# Side-chain swaps in a nanobody against bacterial ureidoglycolate hydrolase

Target, ureidoglycolate hydrolase: MNIYLFLKKGEAKGVLCKSIKVKPLNEDNFKLYGQLIKKPERSPDAEVDTHNWWNNVANLPAEDSIGVGILQVKHRDFTVTKLEQHSRTAEMLVSLKGNSILVVGKESLDNRRIERMEAFYLNSNQIIILNVDILHFVPFPLEDEAIYAVVFRSKTPDDDLEFIEFKEDINLVL

Starting nanobody, numbered sequentially along its chain: QVQLQESGGGLVQAGGSLRLSCAASGNTAIIDIMGWYRQAPGKEREFVAAIDSSGRTAYADSVKGRFTISRDNAKNTVYLQMNSLKPEDTAVYYCASNRGTYWGQGTQVTVSS

Co-folded model of the target and the binder:
Amino acid sequence: MNIYLFLKKGEAKGVLCKSIKVKPLNEDNFKLYGQLIKKPERSPDAEVDTHNWWNNVANLPAEDSIGVGILQVKHRDFTVTKLEQHSRTAEMLVSLKGNSILVVGKESLDNRRIERMEAFYLNSNQIIILNVDILHFVPFPLEDEAIYAVVFRSKTPDDDLEFIEFKEDINLVL
Amino acid sequence: QVQLQESGGGLVQAGGSLRLSCAASGNTAIIDIMGWYRQAPGKEREFVAAIDSSGRTAYADSVKGRFTISRDNAKNTVYLQMNSLKPEDTAVYYCASNRGTYWGQGTQVTVSS
């Protein structure tokens, strides 16, 4: 049973959750939040001596120009103090270096509470897409650092960031 | 960008029914949650119902059991079936998407007693 305190406006529901167990990421447990991109098990759409090609493994929805940013994250304590979300923007993270913990959450459809919060290992060989409106934050590196390409709508940092700050920190437990 | 167009509002007697529709157009690839809000004269806008692309729904307590939201993903259209209407349901009903990021122009629903 996951009971989360929604603290954005100082209201609390149920028992305060102080910690989240980090778990392995797979297609089934991530599909509420987005897409896990991996090499498909199906046969390639094109197969030649030098390479295999799989078309349309995933699609990133966007309403205008796509930009690519670089996110370098330094190691820090596994303590969640805030989350962000984008109401117009799905976000792709492409791992370039390192392994991390990814924290995600989902609000109720009436926007009154955080309905779920979960934490996943995000390995260096994985690519994900976060759906529109998914609560998340920069990953927590397991090593000294992690580096990501962030692919989303170009104007998102300027016009589509919302934050939720917690009154009490939430710890990630390995 | 995204445009939302409501239809189906009007005047109805208490106890009657109306069905609202909201069609989304433009860049609909980023739309997931669609829903309805309403604003009565002199009151703040309030949530009525929402549905996401997977078919999950939520309703305000004041409309549970009387209103039903549904969705046709192929047409990017949501519907609000309003039954057992009360004078208190009189309001301008707004279609919204993505938790209120995009809004329609509103359609008047008037329930006479």
């Amino acid at each position: 049973m996951n009971i989360y305190l929604f603290l954005k406006k100082g209201e609390a529901k149920g028992v305060l959750c102080k910690s989240i167990k980090v778990k392995p990421l797979n297609e089934d447990n991530f599909k509420l939040y987005g897409q896990l991109i991996k090499k498909p098990e199906r046969s390639p759409d094109a197969e030649v001596d030098t390479h295999n090609w799989w078309n349309n493994v995933a699609n990133l929805p966007a309403e205008d120009s796509i930009g690519v940013g670089i996110l370098q994250v330094k190691h820090r304590d596994f303590t969640v103090t805030k989350l962000e979300q984008h109401s117009r923007t799905a976000e792709m993270l492409v791992s370039l270096k390192g392994n991390s913990i990814l924290v995600v959450g989902k609000e109720s459809l009436d926007n009154r509470r955080i309905e779920r919060m979960e934490a996943f290992y995000l390995n260096s060989n994985q690519i994900i897409i976060l759906n529109v409106d998914i609560l998340h934050f920069v990953p927590f590196p397991l090593e000294d650092e992690a580096i990501y390409a962030v692919v989303f709508r170009s104007k998102t940092p300027d016009d589509d960031l919302e934050f939720i700050e917690f009154k009490e920190d939430i710890n990630l437990v390995l | 960008q995204v445009q939302l167009q409501e239809s189906g509002g009007g005047l109805v007697q208490a106890g009657g029914s109306l069905r609202l529709s909201c069609a989304a157009s433009g860049n609909t690839a980023i739309i997931d949650i669609m829903g309805w809000y309403r604003q009565a004269p002199g009151k703040e806008r309030e949530f009525v119902a929402a549905i996401d692309s997977s078919g999950r729904t939520a309703y305000a307590d004041s409309v549970k059991g009387r209103f039903t939201i549904s969705r046709d993903n192929a047409k990017n259209t949501v519907y609000l079936q309003m039954n057992s209407l009360k004078p208190e349901d009189t309001a301008v009903y707004y279609c919204a998407s993505n938790r209120g990021t995009y809004w329609g122009q509103g359609t008047q629903v008037t329930v006479s007693s």

All structures and binding effects here are computed predictions, not measurements.

## Round 1: R99K

In the nanobody's CDR3, R99 formed salt bridges with target E107 and D133 and hydrogen bonds to N111 and the S108 backbone. Swapping it for lysine was expected to leave affinity about the same, so the start remained the running best. K99 kept the E107 bridge but traded the other bonds for links to target Q85 and E162, apparently an even exchange.

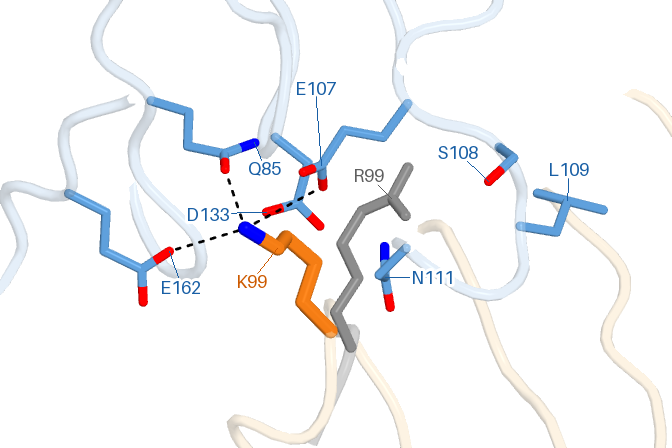
R99K near target Q85, E107, D133 and E162, with the old side chain gray, the new one orange and target residues blue. The close-ups each come from a single predicted structure, whose polar contacts are dashed; some don't hold up in repeat predictions, and the text doesn't count them.

## Round 2: I30L

I30, in CDR1, rested against target P61, A62 and E63. Leucine brought no appreciable change in expected affinity and was not kept. The similarly sized side chain covered the same residues, suggesting that exact branching mattered little, although nanobody Y102 lost its hydrogen bond to target R88.

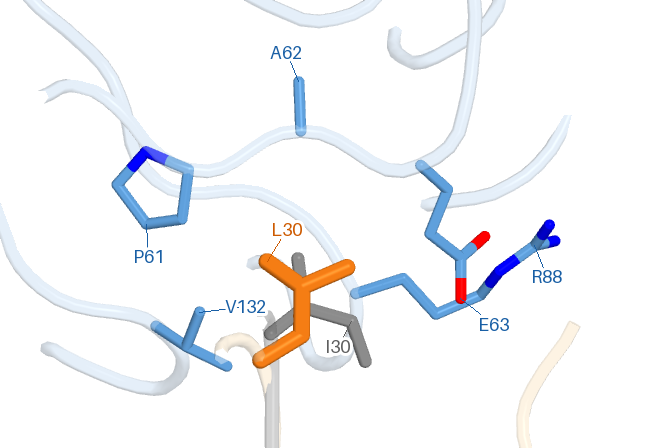
I30L beside target P61, A62 and E63.

## Round 3: I30Y + R56D

The swap at I30 was paired with one at CDR2's R56, which lay against target L109 and near the similarly charged K106. The pair was expected to reduce affinity and was dropped. Y30 touched target R88 in place of A62, D56 only grazed L109, and nanobody N27 lost its bond to the A62 backbone. Disturbed packing may have outweighed any relief from repulsion.

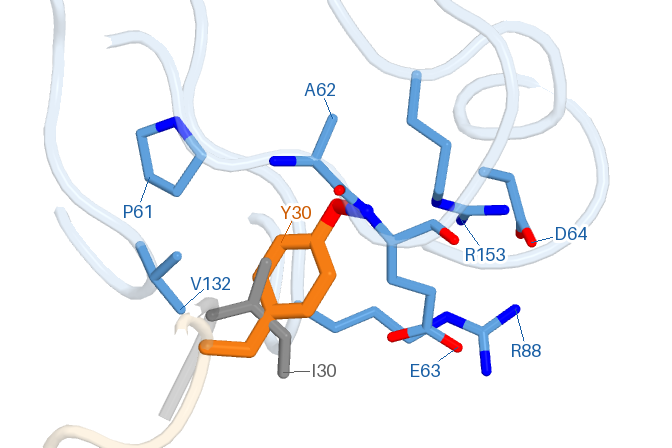
I30Y among target P61, A62, E63 and R88.

## Round 4: I30Y + I33Y + R56L + R99I

These swaps replaced I30 on the target's P61–E63 loop, I33 (CDR1) and R56 on target L109, and R99 with its polar network. A large reduction in affinity was expected, and the start stayed ahead. No reliable binding pose emerged, so crowding by the tyrosines and loss of polar bonds remained only possible explanations.

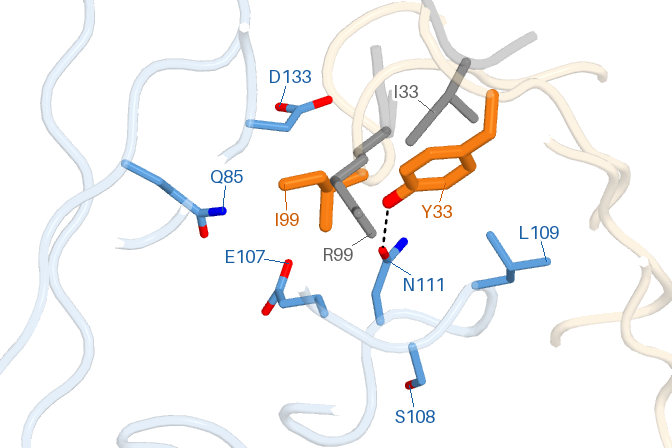
R99I and I33Y with target E107, L109, N111 and D133.

## Round 5: D32H + R99Y

CDR1's D32 had no stable target contact, while R99 bridged to target E107 and D133. Together the swaps were expected to enhance affinity, and this design became the running best. H32 lay against target V132 and D133 and hydrogen-bonded to the latter. Y99 kept the S108 backbone bond and covered L109, N111 and D133. Histidine plausibly suited the acidic D133 better than aspartate had, while tyrosine offered a broad packing surface, but their contributions could not be separated.

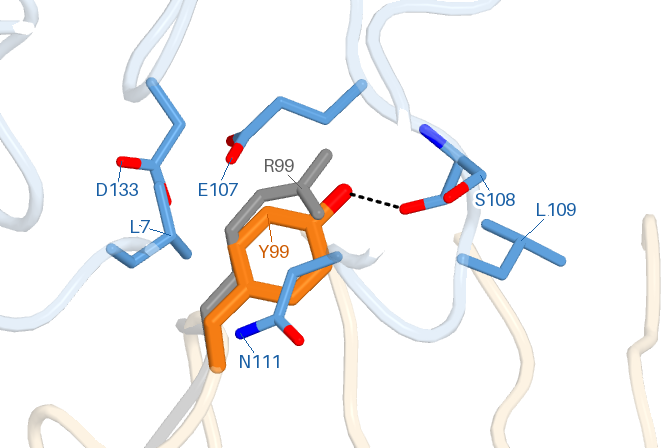
R99Y beside target S108, L109, N111 and D133.

## Round 6: G100T

G100, in CDR3, made no lasting contact with the target. Threonine was expected to enhance affinity and joined the running best. It made no lasting contact either, but neighboring Y99 gained a hydrogen bond to the backbone of target E107. Replacing flexible glycine may have steadied the loop.

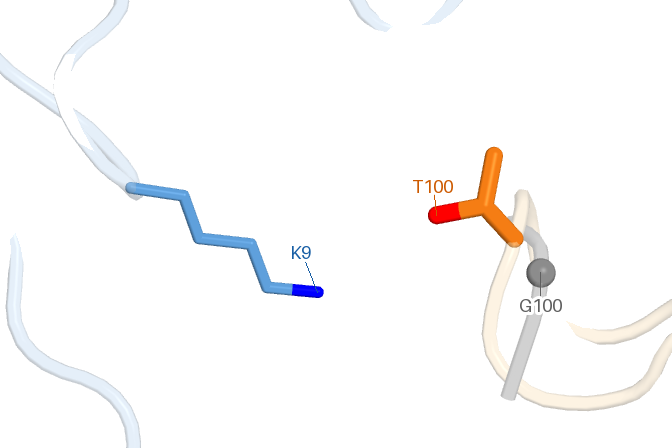
G100T with target K9.

## Round 7: N27K + I30F + R56K + T101Q

In the running best, CDR1's N27 touched target E63, I30 met P61, A62 and R88, and R56 lay on L109 and bridged to E115. CDR3's T101 contacted target S87 and R88, hydrogen-bonding to the serine. The combination was expected to reduce affinity sharply and was discarded. Without a dependable pose, the loss could not be traced to any one swap.

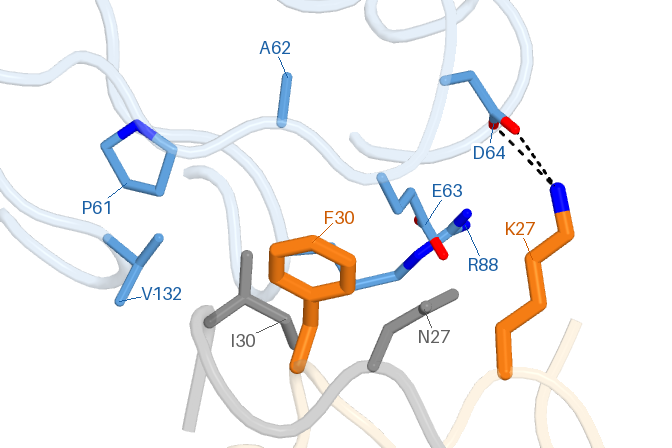
I30F and N27K near target P61, A62, E63 and R88.

## Round 8: I30T + D52E

I30 sat against target P61, A62 and R88, and CDR2's D52 against L109. Expected affinity was essentially unchanged, and the running best stood. T30 kept those contacts, adding target V132 and a hydrogen bond to E63, while the longer E52 reached K106 in a salt bridge. These gains were perhaps offset as nanobody A50 left L109 and R56 approached the positive K106.

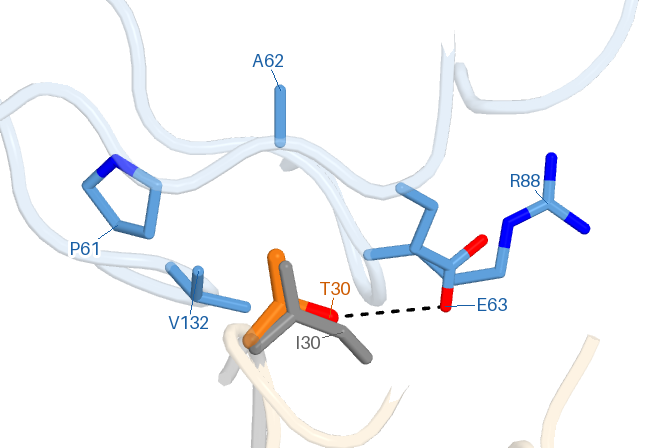
I30T among target P61, A62, E63, R88 and V132.

## Round 9: H32K + I33D

H32 contacted target V132 and D133, and I33 touched L109. Changing both was expected to reduce affinity greatly, so neither swap was retained. The variant had no trustworthy pose. A charge beside the nonpolar L109 could have been costly, as could losing the histidine's fit.

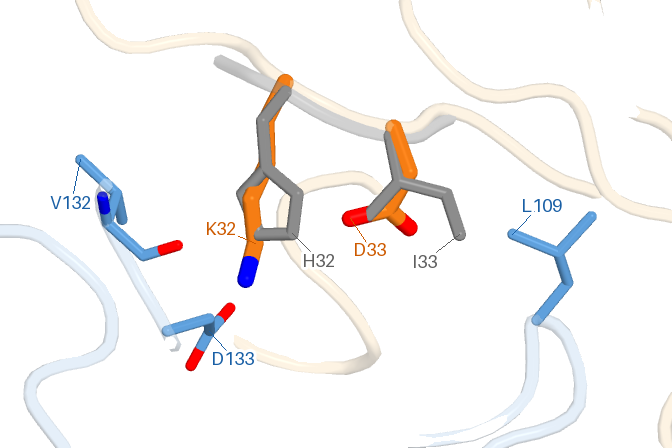
H32K and I33D, laid onto the earlier design's pose, near target L109, V132 and D133.

## Round 10: N27G + I33S

N27 rested on target E63 and I33 on L109. With both shortened, a steep reduction in affinity was expected, and the design was set aside. G27 had no stable contact, and S33 only brushed L109. Nanobody N98 and T101 also lost their hydrogen bonds to target S87, and I30 left R88, suggesting that the disturbance had spread to CDR3.

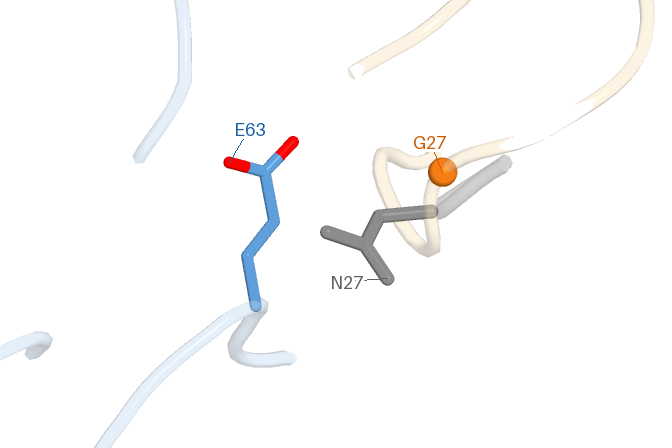
N27G beside target E63.

## Round 11: I33S + S54D + A58L + Y102F

I33 and CDR2's A58 both touched target L109, S54 in CDR2 had no stable partner, and CDR3's Y102 lay against target R88. This set was expected to enhance affinity and became the running best.

L58 reached both L109 and D110 of the target, perhaps compensating for S33, which hardly met L109. F102 preserved the packing on R88, and D54 made no lasting contact. Nanobody Y99 exchanged its backbone bond to E107 for packing, and T101 lost its bond to S87. The larger leucine was a plausible but unisolated source of the gain. Serine at 33 was evidently tolerable here, so it need not have caused the previous round's loss.

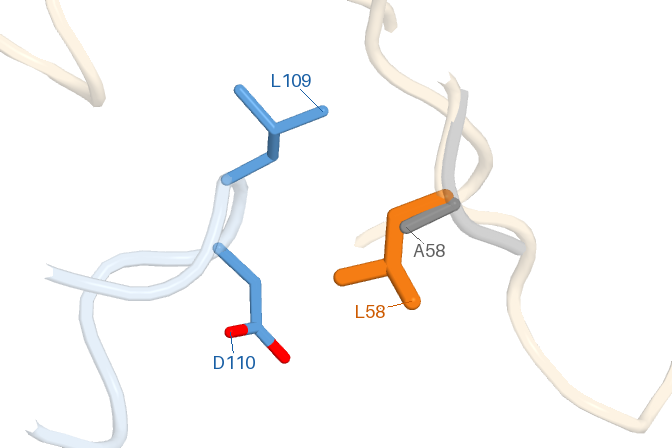
A58L against target L109 and D110.

## Round 12: R56V

R56 formed a salt bridge with target E115. Valine was expected to leave affinity roughly level and was not adopted. V56 scarcely reached target L109, and nanobody D52 lost contact with that leucine. The salt bridge thus seemed dispensable, perhaps because water competed for its charges.

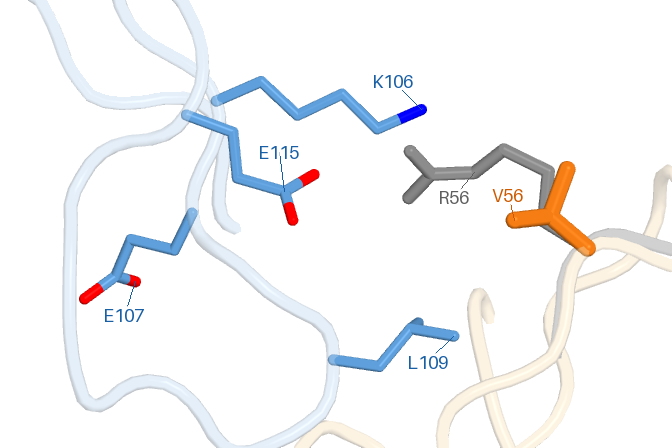
R56V near target K106, L109 and E115.

## Round 13: S33I + L58A + Y99R + F102Y

These swaps restored starting residues. S33 grazed target L109, L58 covered L109 and D110, Y99 spanned E107, L109, N111 and D133, and F102 lay on R88. The reversion was expected to reduce affinity substantially and was rejected.

R99 bridged to target E107, D133 and E162, Y102 hydrogen-bonded to E63 and R88, and I33 regained L109. However, position 99 left L109 and position 58 left D110. The added polar bonds apparently could not replace that packing, possibly because charged groups pay to shed water.

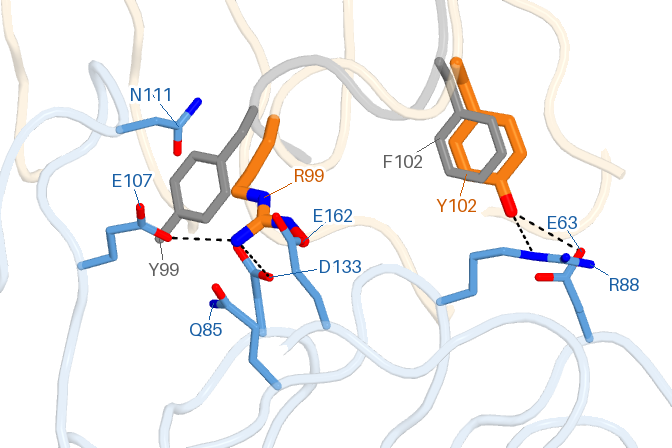
Y99R and F102Y with target E63, R88, E107, D133 and E162.

## Round 14: T57V + Y99S + T101E + F102Y

CDR2's T57 only skimmed target L109, Y99 spanned E107, L109, N111 and D133, T101 touched S87 and R88, and F102 met R88. These swaps were expected to reduce affinity, leaving the running best in place. V57 remained marginal, E101 bonded to target S87 and bridged to R88, and Y102 bonded to E63. S99, though, made only a hydrogen bond to target N111, and E101 neared the negative D160. Lost ring packing and charge repulsion may both have contributed.

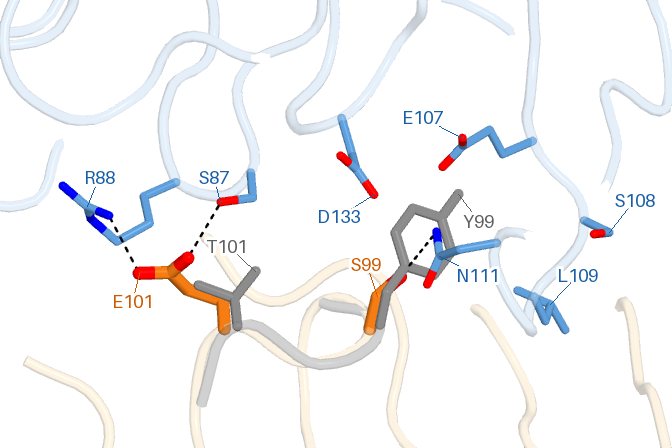
Y99S and T101E with target S87, R88, L109 and N111.

## Round 15: N27S + R56G + N98A + Y99I

N27 bonded to the backbone of target A62 and E63, R56 to E115, and CDR3's N98 to the S87 backbone, while Y99 covered the patch around N111. Expected affinity was greatly reduced, and the swaps were abandoned. No convincing pose was found. Removing backbone anchors together with the aromatic ring may have left too little to orient the nanobody.

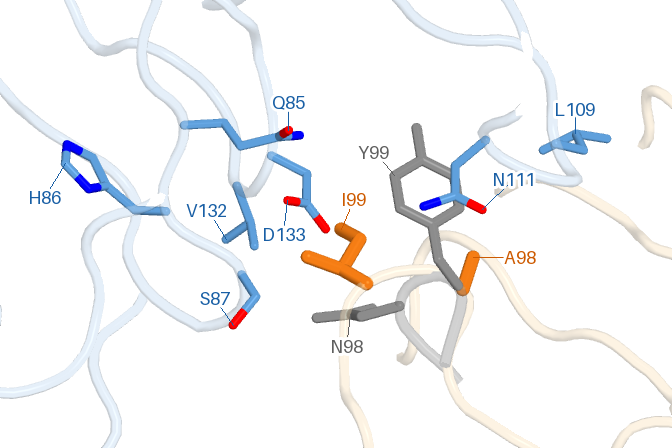
Y99I and N98A, laid onto the earlier design's pose, near target S87, L109, N111 and D133.

## Round 16: A29G + I30T

CDR1's A29 lightly touched target P61, and I30 met P61, A62 and R88. The pair was expected to reduce affinity and was not carried forward. G29 still grazed P61, but T30 kept only that proline, and nanobody N27 lost its bond to the A62 backbone. Since threonine had been tolerated in round 8, the flexible glycine or the changed surroundings may have loosened the loop.

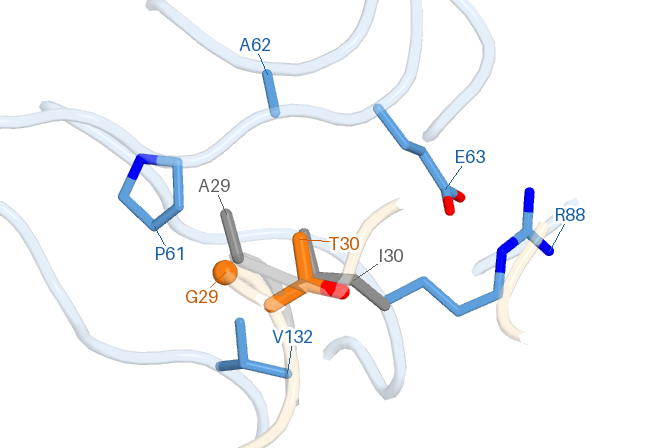
I30T and A29G near target P61, A62 and R88.

## Round 17: Y99N

Y99 lay across target E107, L109, N111 and D133. Asparagine was expected to reduce affinity, so the tyrosine stayed. N99 touched only N111, and a new salt bridge from nanobody D54 to target K106 did not make up the difference. This lone swap gave the clearest indication that a large side chain mattered here.

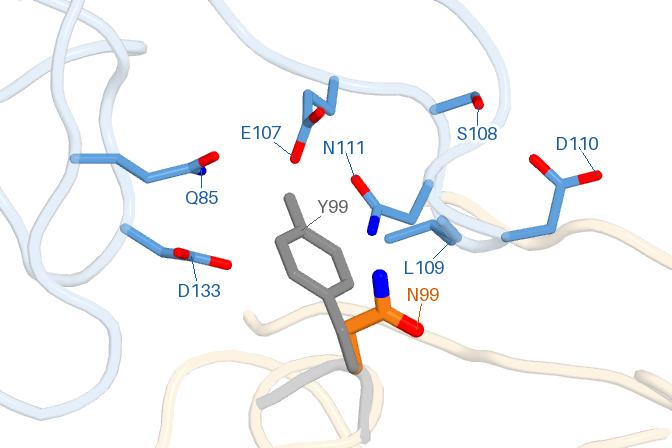
Y99N near target E107, L109, N111 and D133.

## The resulting nanobody

The best design overall came from round 11 and carried D32H + I33S + S54D + A58L + R99Y + G100T + Y102F. Its interface was predicted with confidence, and the swaps were expected to enhance affinity greatly over the start.

Final sequence: QVQLQESGGGLVQAGGSLRLSCAASGNTAIIHSMGWYRQAPGKEREFVAAIDSDGRTLYADSVKGRFTISRDNAKNTVYLQMNSLKPEDTAVYYCASNYTTFWGQGTQVTVSS

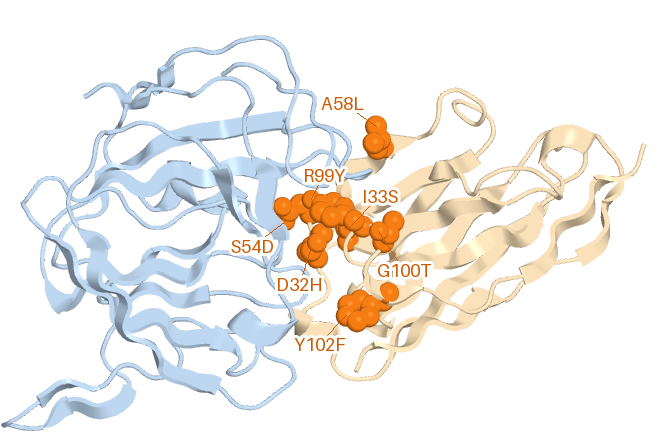
The final complex, with the target pale blue, the nanobody pale orange and side chains that differ from the start as orange spheres.

## What the target asks of a binder

The predictions favored broad packing around target L109 and D133. At nanobody position 99, tyrosine served best, introduced alongside a histidine at 32 that met target V132 and D133. The target's L109–D110 stretch was covered by leucine at 58, supported by A50, D52 and framework F47. Threonine was preferred to glycine at 100, probably for loop shape.

At the target's P61–E63 loop and S87–R88, the favored arrangement used asparagines at nanobody positions 27 and 98 for backbone hydrogen bonds, a medium-sized aliphatic residue at 30, threonine at 101 and an aromatic ring at 102. Position 56 tolerated valine, and 33 could be small in a design carrying L58.

The predictions argued against shrinking position 99 or giving up packing for extra salt bridges. Aromatics at 30, aspartate at 33, lysine at 32, glycine at 29 and replacements of N27 or N98 also warranted caution, although each was tested only alongside other swaps.